User: How does a nanobody grip a small helical surface where greasy side chains lie among charged ones? The target is a MerR family transcriptional regulator from Aurantimonas.

Target sequence: MNLAIGDLSRRTGVKIPTIRYYEEIGLLPAPPRSAGNRRLYGEAHLRRLGFVRHARELGFDIEAIRELLDLAGHPTRPCAKADEIATAHLADIDRKRSEEHTS

Starting nanobody: QVQLVESGGGLVQAGGSLRLSCAASGATDELLIMTWFRQAPGKEREFVAAVLVARPVTTYLPSVKGRFTISRDNAKNTVYLQMSSLKPEDTAVYYCGGISPDGGLDEDFVNYWGQGTQVTVSS

This is the structural model for those sequences.
Amino acid sequence: MNLAIGDLSRRTGVKIPTIRYYEEIGLLPAPPRSAGNRRLYGEAHLRRLGFVRHARELGFDIEAIRELLDLAGHPTRPCAKADEIATAHLADIDRKRSEEHTS
Amino acid sequence: QVQLVESGGGLVQAGGSLRLSCAASGATDELLIMTWFRQAPGKEREFVAAVLVARPVTTYLPSVKGRFTISRDNAKNTVYLQMSSLKPEDTAVYYCGGISPDGGLDEDFVNYWGQGTQVTVSS
Repeated sequence: MNLAIGDLSRRTGVKIPTIRYYEEIGLLPAPPRSAGNRRLYGEAHLRRLGFVRHARELGFDIEAIRELLDLAGHPTRPCAKADEIATAHLADIDRKRSEEHTS
Repeated sequence: QVQLVESGGGLVQAGGSLRLSCAASGATDELLIMTWFRQAPGKEREFVAAVLVARPVTTYLPSVKGRFTISRDNAKNTVYLQMSSLKPEDTAVYYCGGISPDGGLDEDFVNYWGQGTQVTVSS
């Protein structure tokens, strides 16, 4: 199953900007890209987004939902690769260059 | 499968207290969230409280916050709803619910329901 972001939004009831936000903070994993560089969402994205929406409706905050998804075996590391991870990633690269490794 | 059995309901005067219990059995390892919902006559089932299985993070319907406390005994696979300062509008059938990782895809987020226990608060 390969869904465009608009289809994902319609099926889950989550607005597109919210989907992008969840992706940016790592609550939704980064989808693979098509040859035309469009995001391709699969069944796992659909399930996770549905779970996140319902958990938010029960009043759980993002941190609590992240922990739930991690416990369920659905990694939630920020897709960013976000500012926090980007910063840590840069530090890691510097260490590997010192050790003559690259990642 | 998971089975949920509620108990502790009954008749109580306004201002009184009750403690509901929900014993979970079966494949309880898959549960992530335990909840209480309630349904008054002629109304839709409404959320009351939820707790994470892994640690004591809780959420509440605003109208019961400060009066109701949800808690969990991991050793017994049991969830409680301690209700105090009860009001006649709290009268309802109370249902225990269990939520698994796959609950987000269907229209019913809650995967498992108990049969319910009646709570009646007289004025």

Reply: It has to cover the greasy groups without stranding charges away from water. In the starting model, the binder's CDR1 and CDR2 gather around target F60 and L68, while CDR3 follows the helix bearing target R47, F51 and H54. Numbering is sequential along each chain, rather than by an antibody scheme. All structures and binding effects here are computed, not measured. Each mutant is compared with the baseline, the best design so far.

User: Do I33K, L105D and F109W together help, hurt or leave binding alone?

Reply: They are predicted to hurt badly, and no reliable pose emerges. Binder I33 rested on target F60 and L68, L105 on target L46 and R47, and F109 on target F51, H54, A55 and L58. Burying new charges is a plausible cost, but no single change can be blamed.

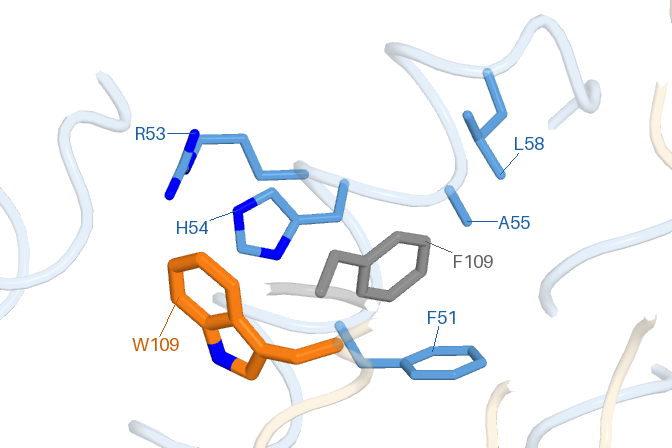
F109W overlaid on the baseline pose near target F51, H54 and L58, with the old side chain gray, the new one orange and target residues blue. Only one of the repeated predictions is pictured each time, with dashes for its possible hydrogen bonds; the discussion ignores those that don't recur across predictions.

User: Is L32V with I33F better, worse or the same?

Reply: Worse, by prediction, with an uncertain pose. Binder L32 touched target F51 and A72, beside I33. Both replacements are hydrophobic, so shape may be the trouble: valine has less reach and phenylalanine needs more room.

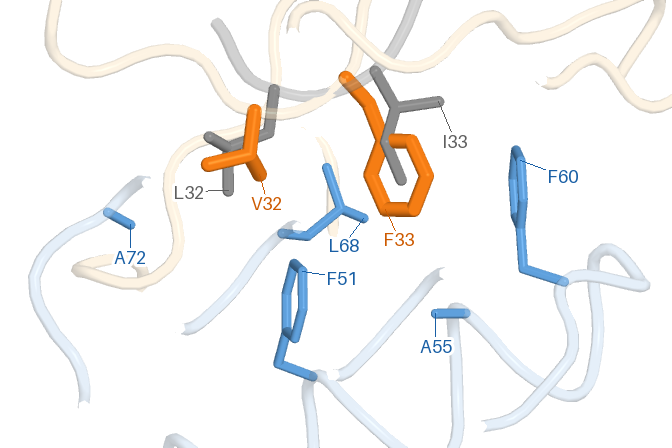
L32V and I33F near target F51, F60, L68 and A72.

User: Does a mutant with I33F, A50S and T59W bind more tightly or more loosely?

Reply: Far more loosely, the model suggests, and it cannot place the binder confidently. All three original residues touched target F60, and binder T59 also hydrogen-bonded to the backbone of target L58. Two large rings could crowd this area.

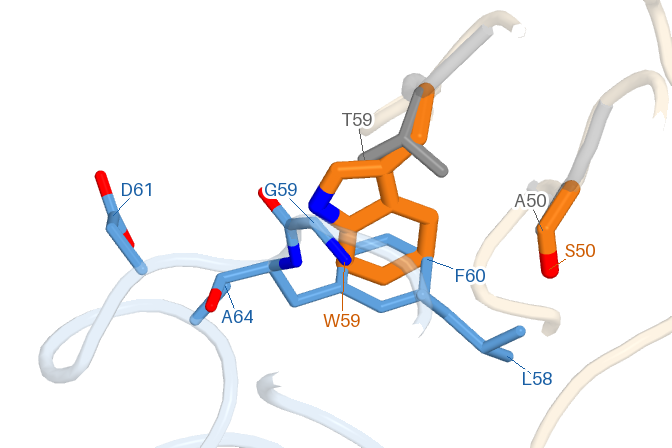
T59W and A50S overlaid on the baseline pose near target L58, G59 and F60.

User: With T59D alone, does the binder hold on differently?

Reply: Yes, its predicted hold is much weaker, with no dependable pose. Threonine offered a hydroxyl for the target's L58 backbone and a methyl to lie against the L58 to F60 stretch. Aspartate cannot normally donate that hydrogen bond, and probably brings charge into a sheltered spot.

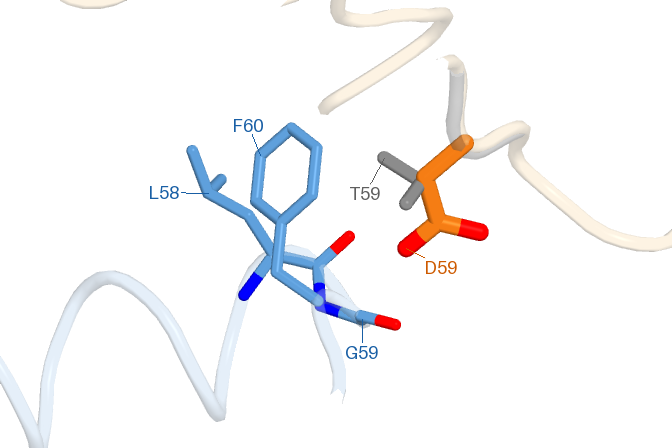
T59D overlaid on the baseline pose beside target L58, G59 and F60.

User: Does R55K with F109P outperform the baseline?

Reply: Yes, it is predicted to, and it becomes the baseline. Binder K55 keeps arginine's salt bridge to target E67 and adds contact with target L71. P109 retains only target H54 from phenylalanine's patch, but binder I33 now reaches target A55, and P101 reaches target F51 and H74. The loops may settle more closely, though neither change is isolated.

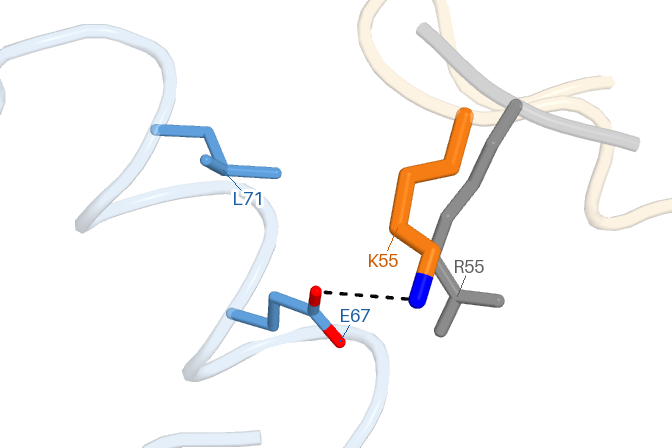
R55K beside target E67 and L71.

User: Would T59L, S100M and D102W be a gain or a loss?

Reply: A large predicted loss, without a trustworthy pose. Binder S100 only grazed target F51, and D102 made a backbone hydrogen bond to target R47. Leucine removes the hydroxyl at binder 59, which fits the earlier failures there, but the added CDR3 bulk could also matter.

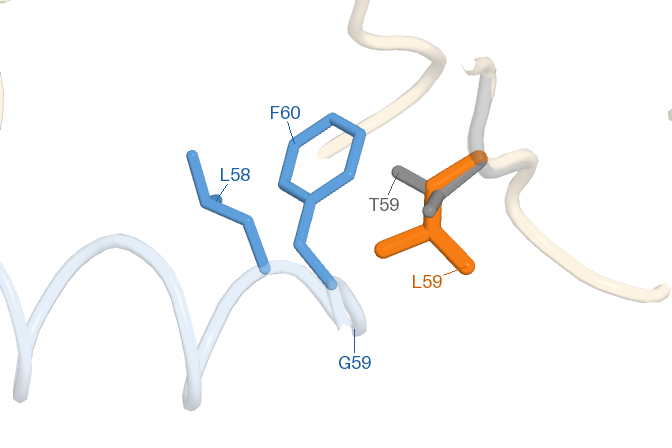
T59L overlaid on the baseline pose beside target L58, G59 and F60.

User: How would you rate D102N with D108E?

Reply: Neutral in the prediction, so the baseline stays. Binder N102 keeps the bond to target R47, as a backbone interaction allows, and E108 brushes target H54 just as aspartate did. Binder I33 slips off target L68 without evident cost.

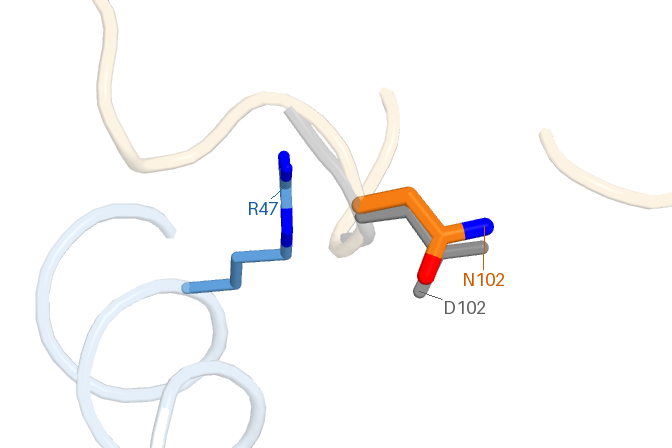
D102N beside target R47.

User: Is L32R better, worse or the same?

Reply: It is predicted to be far worse. Arginine still lies against target F51 and L68, as leucine does in the baseline, but binder K55 loses target L71 and P101 loses target H74. A charge among these greasy residues probably costs hydration and unsettles the neighbors.

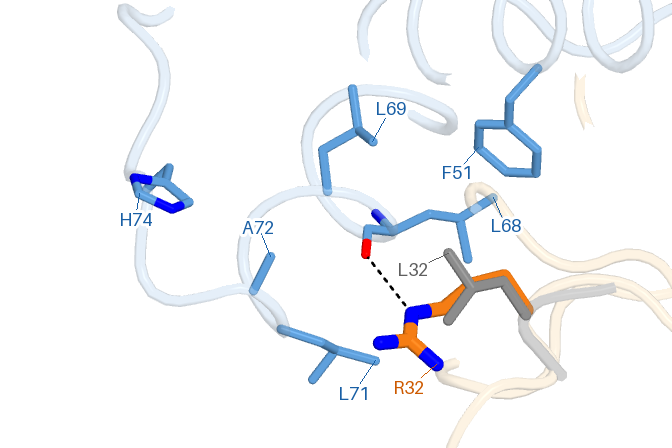
L32R among target F51, L68, L71 and H74.

User: Do A50F and L52F tighten or loosen binding?

Reply: They are expected to loosen it greatly, and no convincing pose remains. Binder A50 touched target F60, while L52 fitted against target F60, A64 and L68. I infer that there is too little room for both rings.

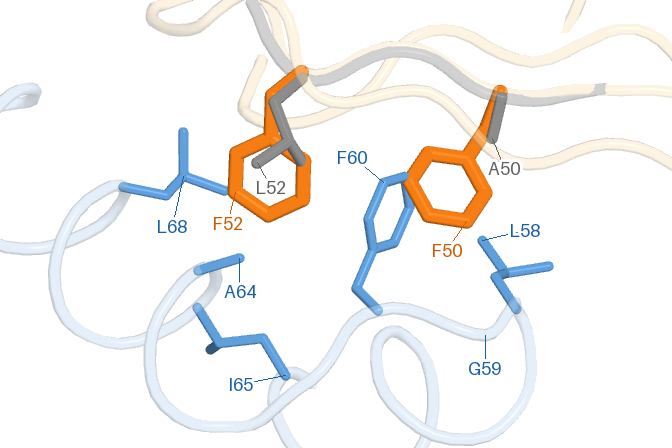
A50F and L52F overlaid on the baseline pose near target F60, A64 and L68.

User: If we swap in G103V and D108S, does the grip change?

Reply: Not really; the computed grip is about the same, and neither is kept. Binder 103 has no lasting target contact as glycine or valine, and 108 still only skims target H54. Both seem peripheral.

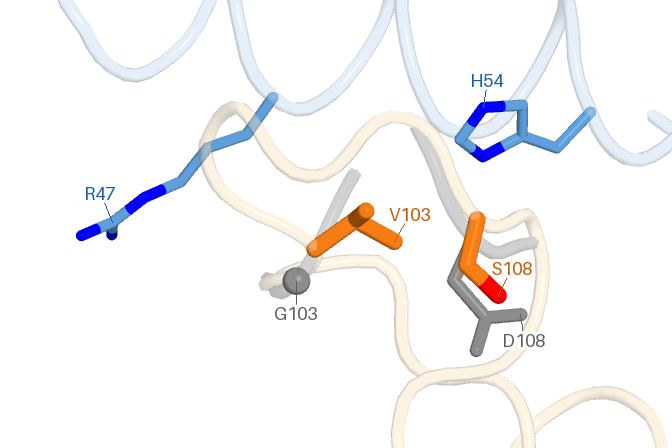
G103V and D108S, with target R47 and H54.

User: Does I33T outperform the baseline?

Reply: No, it is predicted to underperform severely, with no settled pose. Binder I33 nestles among target F51, A55, F60 and L68. Threonine keeps the branching but is smaller and polar, so it likely underfills this hollow and buries a hydroxyl.

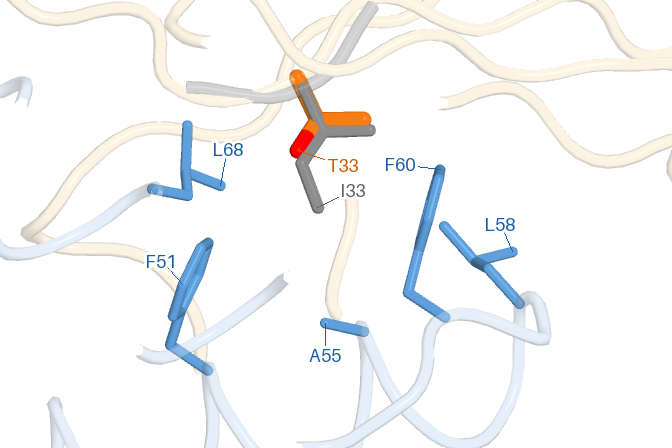
I33T overlaid on the baseline pose among target F51, A55, F60 and L68.

User: Would E107P be a gain or a loss?

Reply: Neither, according to the model, so it is left out. Binder 107 hardly meets target H54 with either residue, which suggests that its charge contributes little and that the loop tolerates proline.

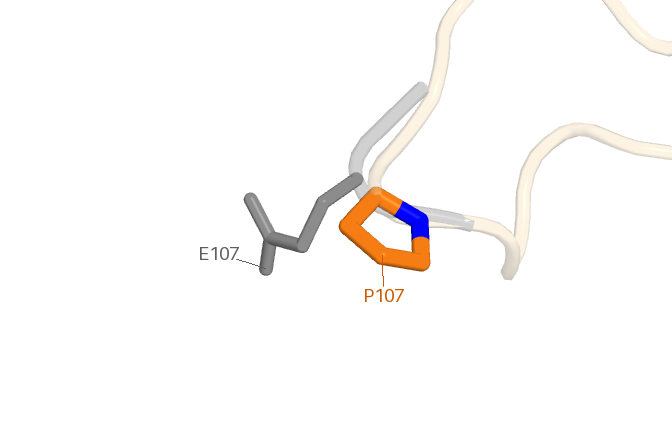
E107P, with the old binder overlaid on the new pose and no target residue near enough to draw.

User: Does I33M help or hurt?

Reply: It hurts greatly in the prediction. Methionine keeps target F51, A55 and F60 and trades L68 for L58. Binder D102 gains a salt bridge to target R47, but K55 loses target L71 and P101 loses target F51. These shifts don't fully explain so large a drop; isoleucine's compact, branched shape may matter alongside its greasiness.

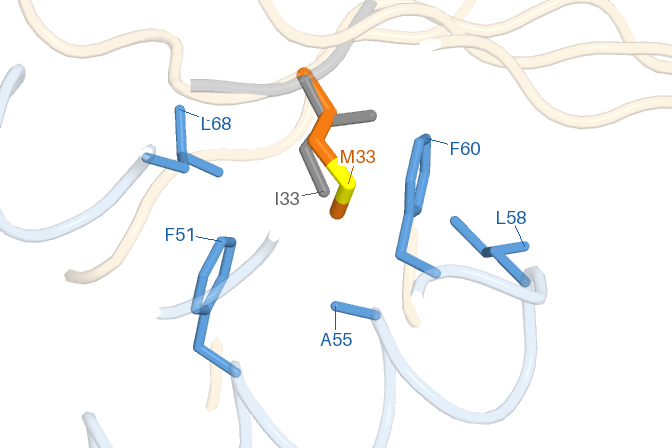
I33M among target F51, A55, L58, F60 and L68.

User: Is P101L better, worse or the same?

Reply: Better, as modelled, and it becomes the baseline. Leucine keeps proline's contacts with target F51 and H74 and extends to target R47, which also forms a salt bridge with binder D102. Binder I33 shifts from target L68 to L58, and K55 leaves target L71. The longer hydrophobic side chain probably fills space that proline left open.

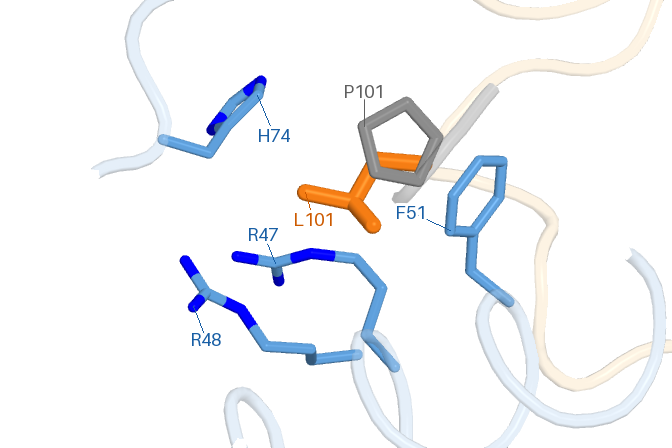
P101L among target R47, R48, F51 and H74.

User: Do D29S, A54L and L105Y make binding tighter or looser?

Reply: Neither; predicted binding is similar, and the baseline stands. Binder 29 stays clear of the target, and Y105 covers target L46 and R47 as leucine did. Binder L54 extends alanine's contact with target L71 to L68 and A72, and K55 regains L71. Those gains may be offset because binder L32 loses target L68, L101 loses target R47, and the D102 salt bridge goes.

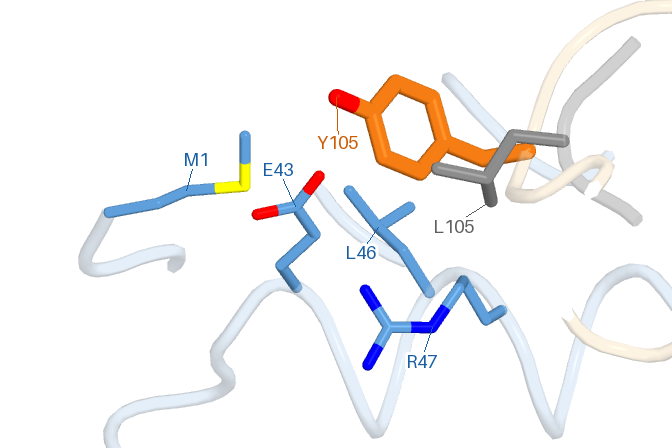
L105Y near target E43, L46 and R47.

User: With A54K, S100T and D102E, does it hold on differently?

Reply: The modelled hold is much as before, so they aren't adopted. Binder K54 lies along target L68 and L71, presumably using its carbon chain, and K55 regains L71 while L32 loses L68. Binder T100 grazes target F51 as serine did, and E102 gives up the salt bridge to target R47.

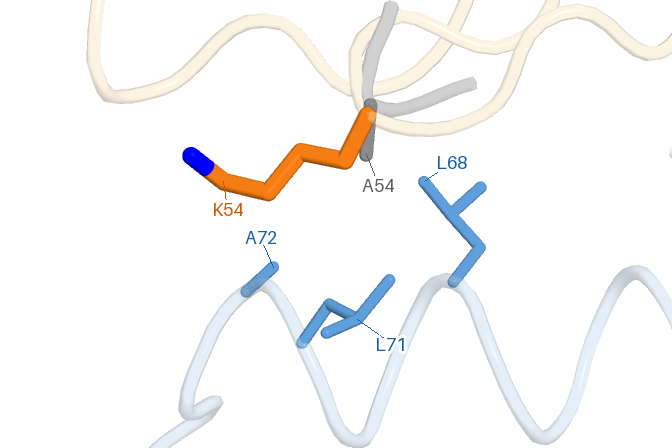
A54K near target L68, L71 and A72.

User: Does I99F with L101K outperform the baseline?

Reply: No, it falls far behind in the prediction. Binder F99 keeps isoleucine's contact with target F51 and adds H54. Binder K101 hydrogen-bonds to target H74, but abandons target F51 and R47 and sits near the positive target R48. Repulsion and lost hydrophobic cover are likely causes, though F99 may contribute.

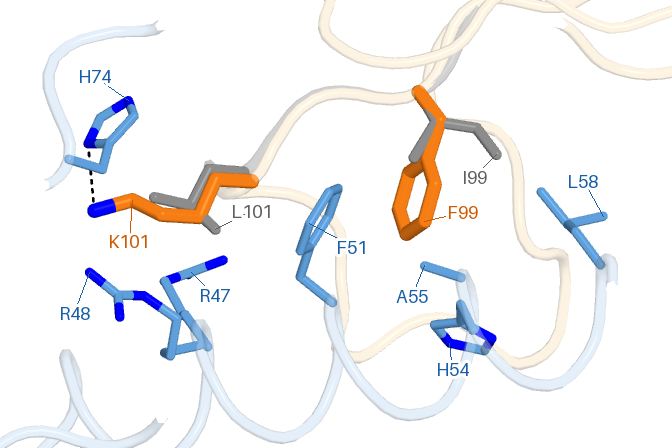
I99F and L101K near target R48, F51, H54 and H74.

User: Would K55L, S100T and L105A be a gain or a loss?

Reply: A predicted gain, and all three enter the baseline. Binder L55 gives up the salt bridge but lies against target E67, L68 and L71. T100 still only brushes target F51, and A105 keeps target L46 while releasing R47. Binder L101 moves from target R47 to R48, L32 loses target L68, and I33 loses target L58. Leucine's hydrophobic cover at 55 is an appealing explanation, but it isn't isolated.

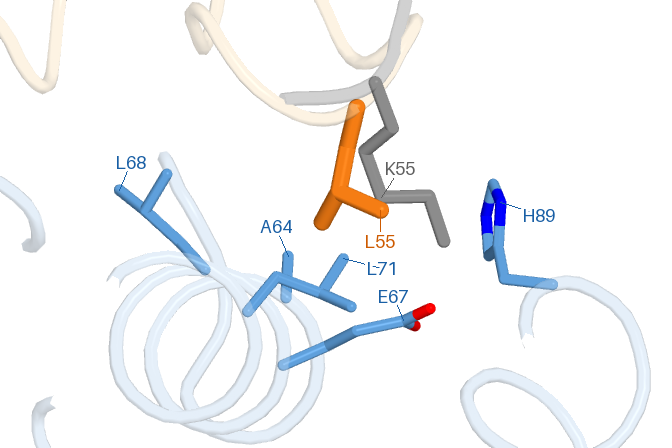
K55L near target E67, L68 and L71, with the old binder overlaid on the new pose.

User: How does D102E rate by itself?

Reply: Neutral by prediction, so aspartate stays. The longer glutamate loses the salt bridge and makes only glancing contact with target R47, suggesting that this pairing adds little.

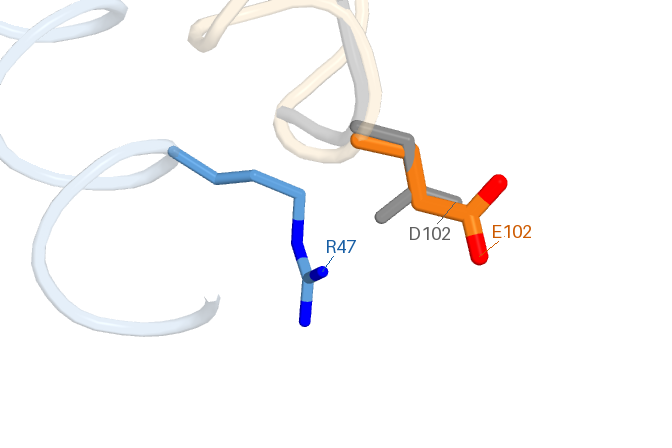
D102E beside target R47.

User: Which design comes out best, and what does this target want?

Reply: The best carries R55L, S100T, P101L, L105A and F109P. It is predicted to bind far better than the start, with a confidently modelled interface.

Final sequence: QVQLVESGGGLVQAGGSLRLSCAASGATDELLIMTWFRQAPGKEREFVAAVLVALPVTTYLPSVKGRFTISRDNAKNTVYLQMSSLKPEDTAVYYCGGITLDGGADEDPVNYWGQGTQVTVSS

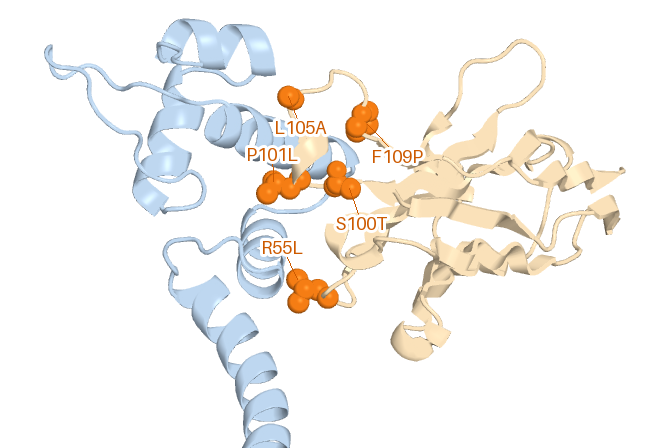
The final complex, with the target pale blue, the binder pale orange and side chains that differ from the start as orange spheres.

The predictions favor a closely fitted hydrophobic center. Binder I33 sits against target F51, A55 and F60, and both threonine and methionine fare much worse there. Binder L32 and I99 also cover target F51, while A50, L52 and V57 surround target F60 and framework F47 meets target L58. Binder T59 supplies a small side chain that hydrogen-bonds to the target's L58 backbone.

Around that center, they favor leucine at binder 101, against target F51 and H74. Leucine at 55, along target E67, L68 and L71, and proline at 109, by target H54, are supported only in combination with other changes. The salt bridges to target E67 and R47 appear dispensable, and binder 29, 54, 102, 103, 105, 107 and 108 accept varied side chains.

They argue against charge at binder 32 or 59 and against replacing I33. Less certainly, since those changes came with others, they discourage a positive charge at 101 and large rings crowded around target F60.